A minibinder against a DUF4258 domain-containing protein

The target is a DUF4258 domain-containing protein from an Actinomycetota bacterium, and the sequence used here may be one domain of it. Its site comprises a proline-rich N-terminal segment, a short β-strand and two neighboring helices.

Target sequence: MPPRPLLFTNHALQRMNERGVTPEDVVSAMRRPAGDPRPGSAGNHVVVGYASGGRLLRVVFASDGESVVTVIWVSS

Starting minibinder, 93 residues: MERILRALRERLGDLPITADPEAITVLKGKRRIVIRRAPVEVNGRIHGNLLAMVFPVDAPRTPSVIPLNAVLFSDEWSEQDIVDGIVDTVRNQ

Predicted structure:
């Protein structure tokens, strides 16, 4: 984890609300990754990890590694 | 939360601050900053992180309101670093 705090933008918070994802879910996924981070488009990167309750969550971060861009539940 | 509240009152004493057992609220200009715990259980251990949420000052105080942004501070940080981070968040509004 970087030493800087984790930022959630309004856009990310809207996606989280729509999809029923809490900030706690994001932290859980970051601490319980299901593989190595992967590059995304436009310099973003992606972490997939286990949210609260054990569901897989895909978290997309901005290129700075500090801002959450969006979240997506991984379909089983 | 009591030690963080005390430190925030010292560092941000020119701003209105209120608190209840669940949250600290700071008013800065047209913004309302609400700080609460965000606990996460990992492998049987609870991590009591802090979440600072930024709202318009006149936004309804209901759970359905989406913050303008939020910042999460790890419980692995020192108390001083957490307080510094919250102060920076408030002052940047």
């Amino acid at each position: 984890m970087p030493p800087r705090p984790l930022l959630f933008t309004n856009h990310a918070l809207q996606r989280m609300n729509e999809r029923g994802v809490t900030p706690e879910d994001v932290v859980s996924a970051m601490r319980r990754p299901a593989g190595d981070p992967r590059p995304g488009s436009a310099g973003n990167h992606v972490v997939v990890g286990y949210a609260s309750g054990g569901r897989l969550l895909r978290v997309v971060f901005a290129s700075d590694g500090e801002s959450v861009v969006t979240v997506i539940w991984v379909s089983s | 939360m009591e030690r963080i509240l005390r430190a925030l009152r010292e560092r941000l004493g020119d701003l209105p601050i209120t608190a209840d057992p669940e949250a600290i609220t700071v008013l800065k200009g047209k913004r309302r900053i609400v700080i609460r715990r965000a606990p996460v259980e990992v492998n049987g251990r609870i991590h009591g992180n802090l979440l600072a949420m930024v709202f318009p000052v006149d936004a309804p105080r209901t759970p359905s309101v989406i913050p303008l942004n939020a910042v999460l501070f790890s419980d692995e940080w020192s108390e001083q670093d957490i307080v510094d981070g919250i102060v920076d968040t408030v002052r940047n509004q």

None of these binders has been made or assayed, so structures and outcomes alike are predictions.

At the start, binder Ala70 and Leu72 form backbone hydrogen bonds with Phe8 and Leu6 of the target strand. Nonpolar side chains meet the target helices, and salt bridges reach target Glu24 and Arg31. Every substitution below is in the binder, and each design is compared with the working design, the best so far.

The first design combines Ala70Ser with Asp75Leu. Ala70 rests against target Phe8 and Leu13, while Asp75 forms a salt bridge with target Arg31. The pair is predicted to be strongly deleterious, and no reliable binding mode emerges. Either the lost charge pair or a small polar side chain on a hydrophobic patch could be responsible.

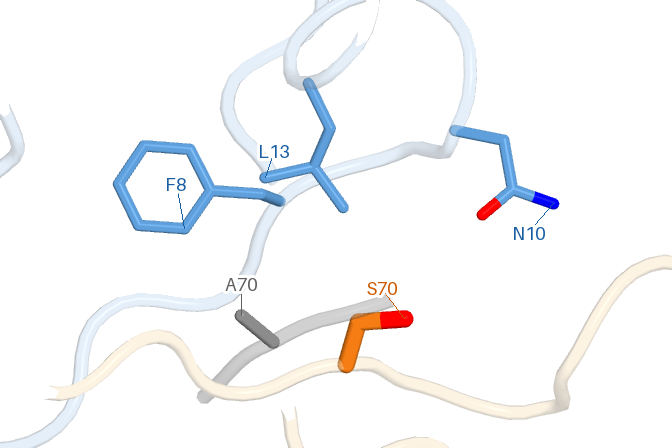
Ala70Ser beside target Phe8, Asn10 and Leu13, with the old side chain gray, the new one orange and target residues blue. In every panel, a dashed line is a polar contact in that particular model; a bond that most other predictions lack is treated as absent in the text.

Asn43Tyr and Leu72Val follow. Asn43 is a loop residue with no persistent target contact, whereas Leu72 reaches target Phe8 and Val27. The calculation heavily disfavors this design and cannot place it with confidence. The shorter valine may fail to span the gap to the target helix, though the tyrosine could also contribute.

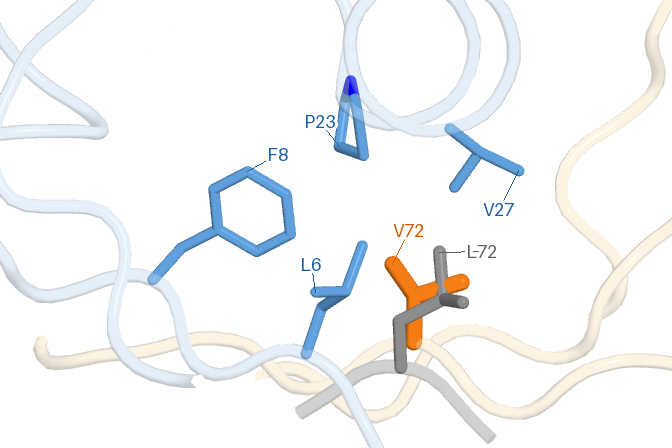
Leu72Val among target Leu6, Phe8, Pro23 and Val27.

His47Ser alters a strand residue that both lies against target Arg31 and hydrogen bonds to it. The substitution is predicted to be neutral and is not kept. Serine preserves the hydrogen bond, suggesting that packing by the ring adds little.

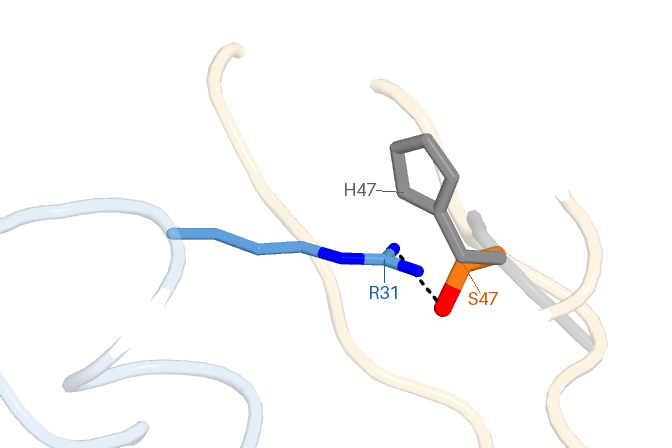
His47Ser next to target Arg31.

The next design carries Val40Met, Ile66Val, Leu68Val and Ala70Leu. Val40 contacts target Glu24, Val27 and Ser28, and Ile66 covers target Leu13, Gln14 and Asn17. Leu68 grazes target Thr9 and Asn10, and Ala70 sits at the strand pairing. The modelled interface deteriorates sharply, leaving the binder's position uncertain. Leucine may crowd position 70, but the four effects cannot be separated.

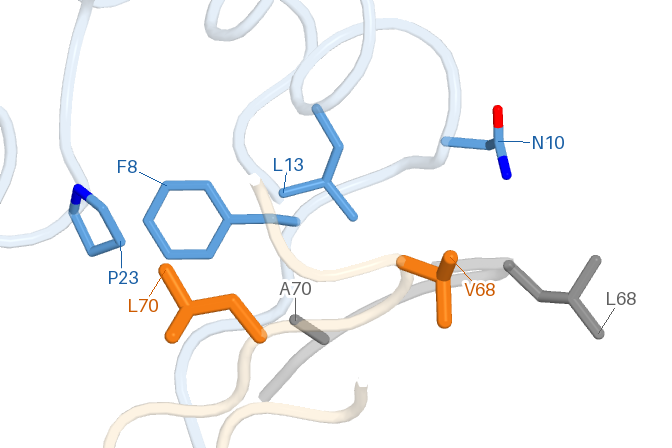
Ala70Leu and Leu68Val with target Phe8, Asn10, Leu13 and Pro23.

Ile66Tyr, Leu68Gln and Ala70Leu revisit three of those positions, joined by Glu76Tyr at a loop residue that brushes target Arg31. This design is predicted to bind much worse, and its contacts cannot be assigned. Sharing Ala70Leu with the previous design, it fits the idea of crowding without proving it.

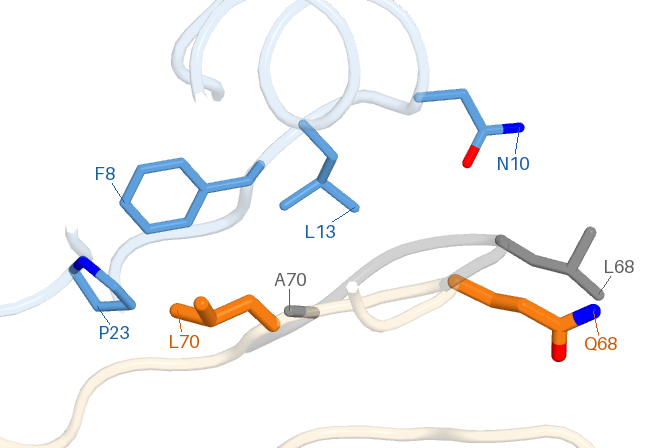
Ala70Leu and Leu68Gln near target Phe8, Asn10, Leu13 and Pro23.

Arg37Tyr and Ala38Tyr change two neighbors of target Glu24, which the arginine skims and the alanine contacts directly. Affinity is expected to stay about the same, and neither is retained. Tyr37 makes no lasting contact, while Tyr38 lies against target Pro23 and Glu24 and hydrogen bonds to the latter's backbone. Losses nearby may cancel this gain: binder Arg36 gives up its salt bridge to Glu24, and binder Val40 and Leu51 lose target Ser28 and Pro23, respectively.

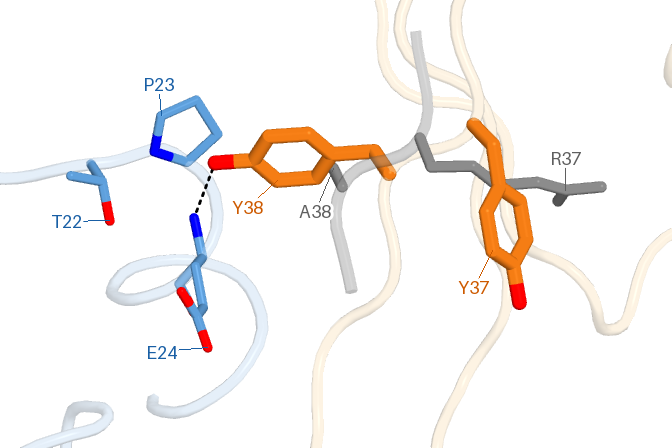
Ala38Tyr and Arg37Tyr beside target Thr22, Pro23 and Glu24.

Trp77Tyr exchanges the aromatic loop residue lying over target Pro3, Arg4 and Pro5. The calculation shows no real preference, so tryptophan stays. Tyrosine contacts target Pro2, Pro3 and Pro5 and hydrogen bonds to the backbone of Pro3 and Arg4. Such bonds may add little because they replace bonds to water.

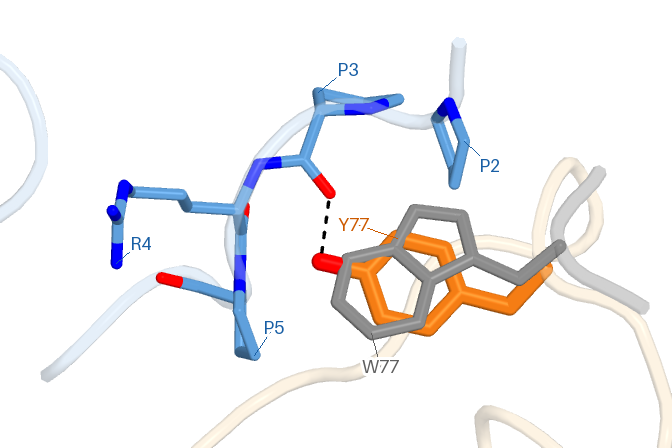
Trp77Tyr along target Pro2, Pro3, Arg4 and Pro5.

Val71Ile is paired with Glu76Gln. Val71 touches target Pro5 from the pairing strand, and Glu76 lies at the fringe of target Arg31. Together they are expected to reduce affinity greatly, and no dependable complex is obtained. The original contacts do not explain so large an effect from such conservative changes.

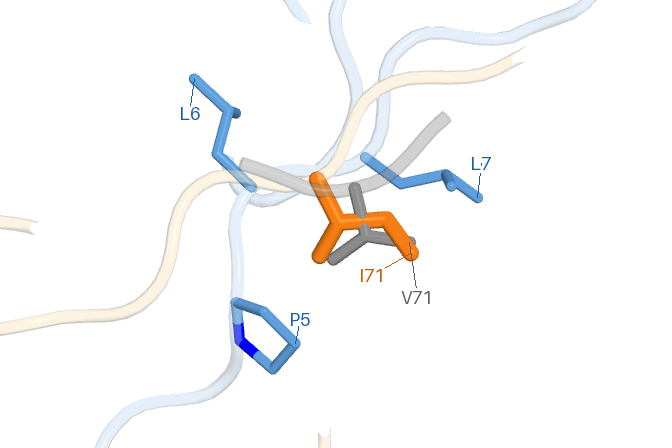
Val71Ile with target Pro5, Leu6 and Leu7.

Pro67Trp acts just before the pairing strand, where proline rests on target Leu13 and its backbone hydrogen bonds to target Asn10. This single substitution is strongly disfavored by the calculation, which finds no convincing placement. Proline probably shapes the loop leading into the strand, and tryptophan would both release that constraint and add considerable bulk.

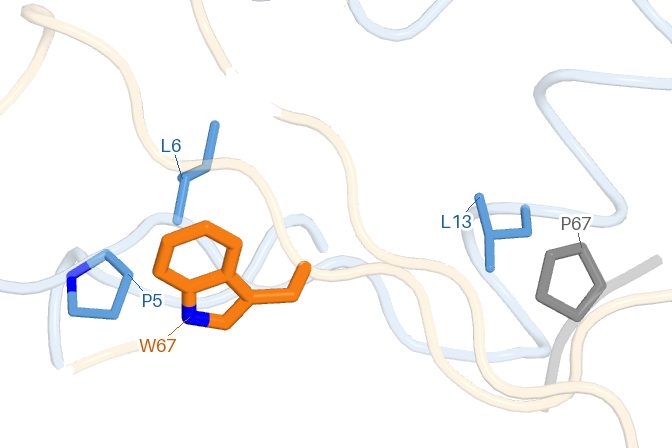
Pro67Trp superimposed on the earlier design's pose, with target Pro5, Leu6 and Leu13.

Val71Met and Leu72Lys replace the strand residues that meet target Pro5 on one side and Phe8 and Val27 on the other. The result is predicted to be highly deleterious, with no well-defined interface. A charge on that hydrophobic patch is a likely cause, although methionine may share the responsibility.

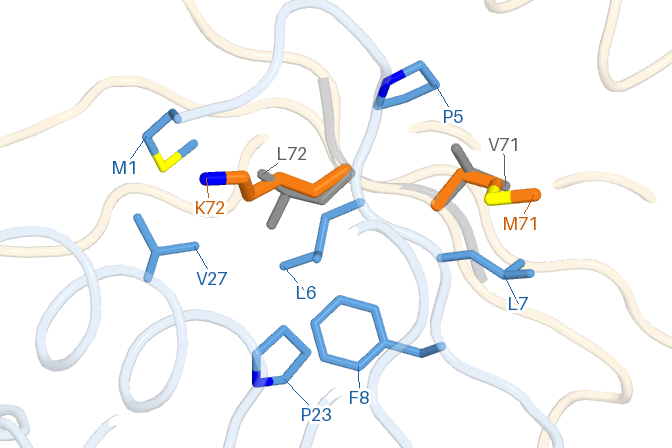
Leu72Lys and Val71Met overlaid on the earlier design's pose, near target Pro5, Leu6, Phe8 and Val27.

Asn49Asp and Asn69Phe alter two strand residues with only glancing contacts, Asn49 with target Val27 and Arg31, and Asn69 with target Leu7, Phe8 and Leu13. The modelled interface improves, and both enter the working design. Asp49 forms a salt bridge with Arg31 and Phe69 settles against Leu7, although binder Ala70 loses touch with Leu13. Each new side chain complements its partner, acid to base and aromatic to aliphatic, so either or both may supply the gain.

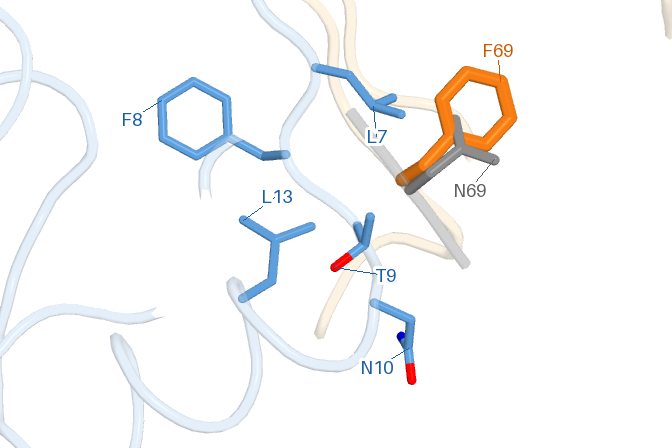
Asn69Phe beside target Leu7, Phe8, Thr9, Asn10 and Leu13.

On this background come Ile66Thr and Ala70Asn. Ile66 still covers target Leu13, Gln14 and Asn17, while Ala70 now contacts only target Phe8. The design is predicted to bind far worse and has no trustworthy docked arrangement. Both substitutions put polar groups near hydrophobic target residues, where shedding water could be costly.

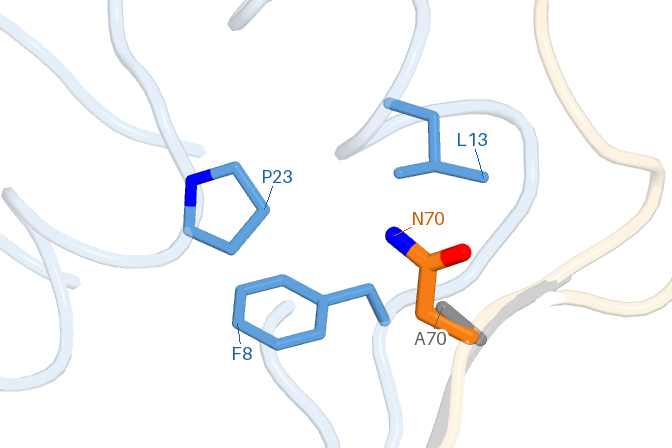
Ala70Asn with target Phe8, Leu13 and Pro23.

Ala70Thr, made alone, replaces the same alanine against target Phe8. It is predicted to be beneficial and joins the working design. Threonine keeps the backbone hydrogen bond and packing with Phe8 and regains target Leu13. Its β-branched shape suits a strand, and its methyl group plausibly fills a small gap. Serine, leucine and asparagine, each seen here only alongside other substitutions, lack that compact branching.

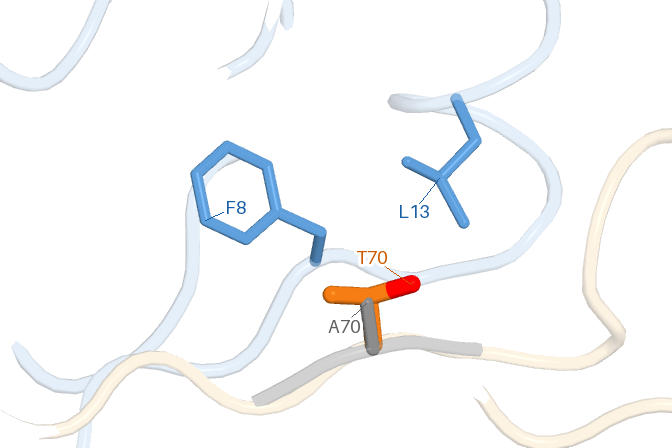
Ala70Thr against target Phe8 and Leu13.

Another design combines Arg6Ala, Gly48Glu, Thr70Ala and Trp77Leu. Arg6 and Gly48 have no regular partner on the target, Thr70 meets target Phe8 and Leu13, and Trp77 covers target Pro3 through Pro5. The net effect is predicted to be neutral, and the working design stands. Ala70 loses Leu13, and Leu77 reaches only Pro3. Three other contacts of the working design disappear: binder Leu72 with target Leu6, binder Asp81 with target Pro3, and a salt bridge from binder Glu76 to target Arg31. The contacts do not reveal why these losses are tolerated.

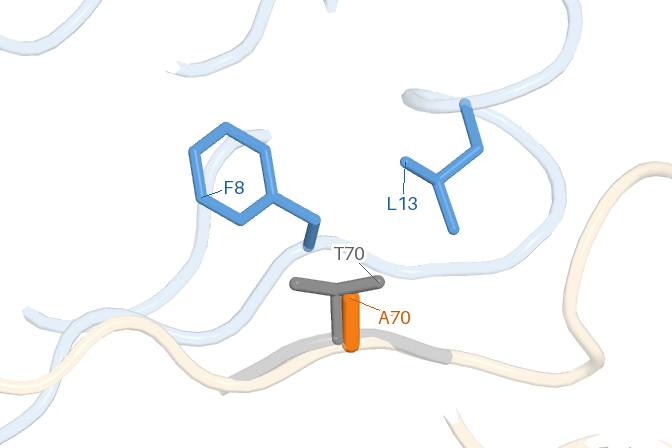
Thr70Ala beside target Phe8 and Leu13.

Arg36Tyr, Val71Ala, Leu72Phe and Glu76Lys come together next. Arg36 and Glu76 form salt bridges with target Glu24 and Arg31, Val71 touches target Pro5, and Leu72 fits among target Leu6, Phe8 and Val27. A large reduction in affinity is expected, and the binding geometry is unresolved. Lost charge pairs, a lysine near Arg31 and an oversized ring at position 72 are all plausible causes.

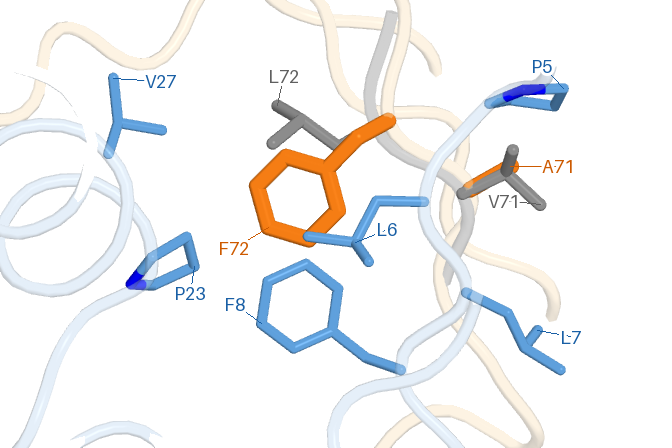
Leu72Phe and Val71Ala laid over the earlier design's pose, with target Pro5, Leu6, Phe8 and Val27.

Ile66Thr now appears alone, shortening the side chain over target Leu13, Gln14 and Asn17. It is predicted to bind about equally well, and isoleucine is kept. Threonine holds Leu13 and Gln14 but loses Asn17, while binder Asp49 gains contact with target Val27. This tolerance points to Ala70Asn as the main liability in the earlier pair, though Thr70 may cushion the change here.

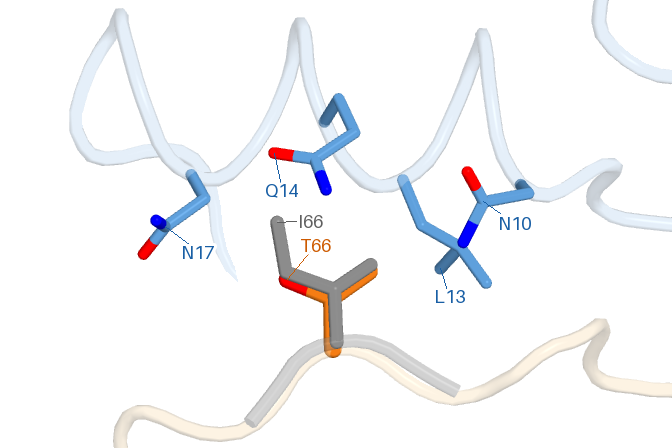
Ile66Thr near target Asn10, Leu13, Gln14 and Asn17.

Val65Ala, Trp77Leu, Asp88Arg and Asn92Arg are then combined. Of the original residues, only Trp77 consistently touches the target, at Pro3, Arg4 and Pro5. The set is favored by the calculation and is carried forward. Leu77 contacts target Pro2 and Pro3, and the other three new residues remain without steady partners. Binder Glu76 trades its Arg31 salt bridge for contact with Pro3, while binder Val71 and Asp81 lose Pro5 and Pro3, respectively. These shifts do not clearly explain the gain, which might involve the added positive charge on the binder's helix.

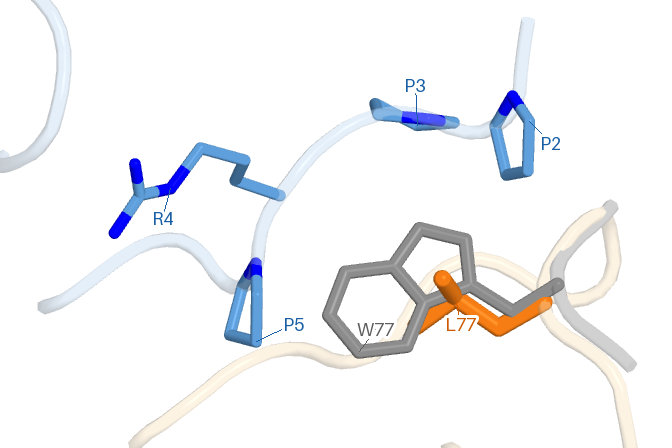
Trp77Leu along target Pro2, Pro3, Arg4 and Pro5.

This design is the best overall and is predicted to bind far better than the start. It carries Asn49Asp, Val65Ala, Asn69Phe, Ala70Thr, Trp77Leu, Asp88Arg and Asn92Arg, and its interface is modelled with confidence.

Final sequence: MERILRALRERLGDLPITADPEAITVLKGKRRIVIRRAPVEVNGRIHGDLLAMVFPVDAPRTPSAIPLFTVLFSDELSEQDIVDGIVRTVRRQ

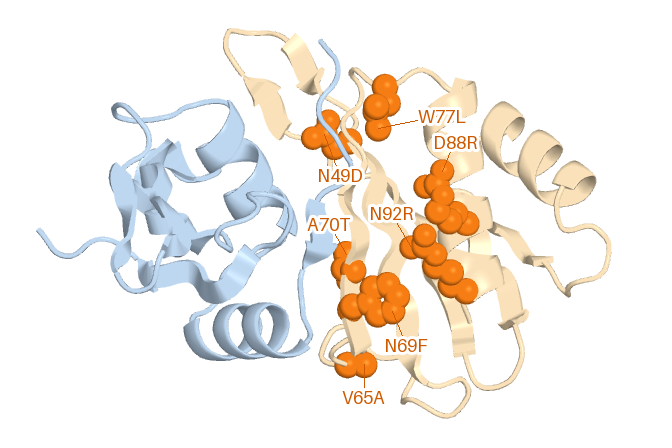
The final complex, with the target pale blue, the binder pale orange and side chains that differ from the start as orange spheres.

The predictions favor a binder that pairs with the target strand, using backbone hydrogen bonds from positions 68, 70 and 72 to target Asn10, Phe8 and Leu6. Along this stretch they favor proline at 67, a compact threonine at 70 and leucine at 72. Phenylalanine at 69 against target Leu7 and aspartate at 49 against target Arg31 are favored as a pair. Binder Asp75 also meets Arg31, while binder Arg36 and Val40 supply a positive charge for target Glu24 and a nonpolar surface for Val27. Binder positions 47, 66 and 77 accept smaller side chains. The clearest thing to avoid is tryptophan at 67. On the evidence of combined substitutions, the predictions also discourage leucine or asparagine at 70, replacing Val71 or Leu72, and removing acidic residues near target Arg31.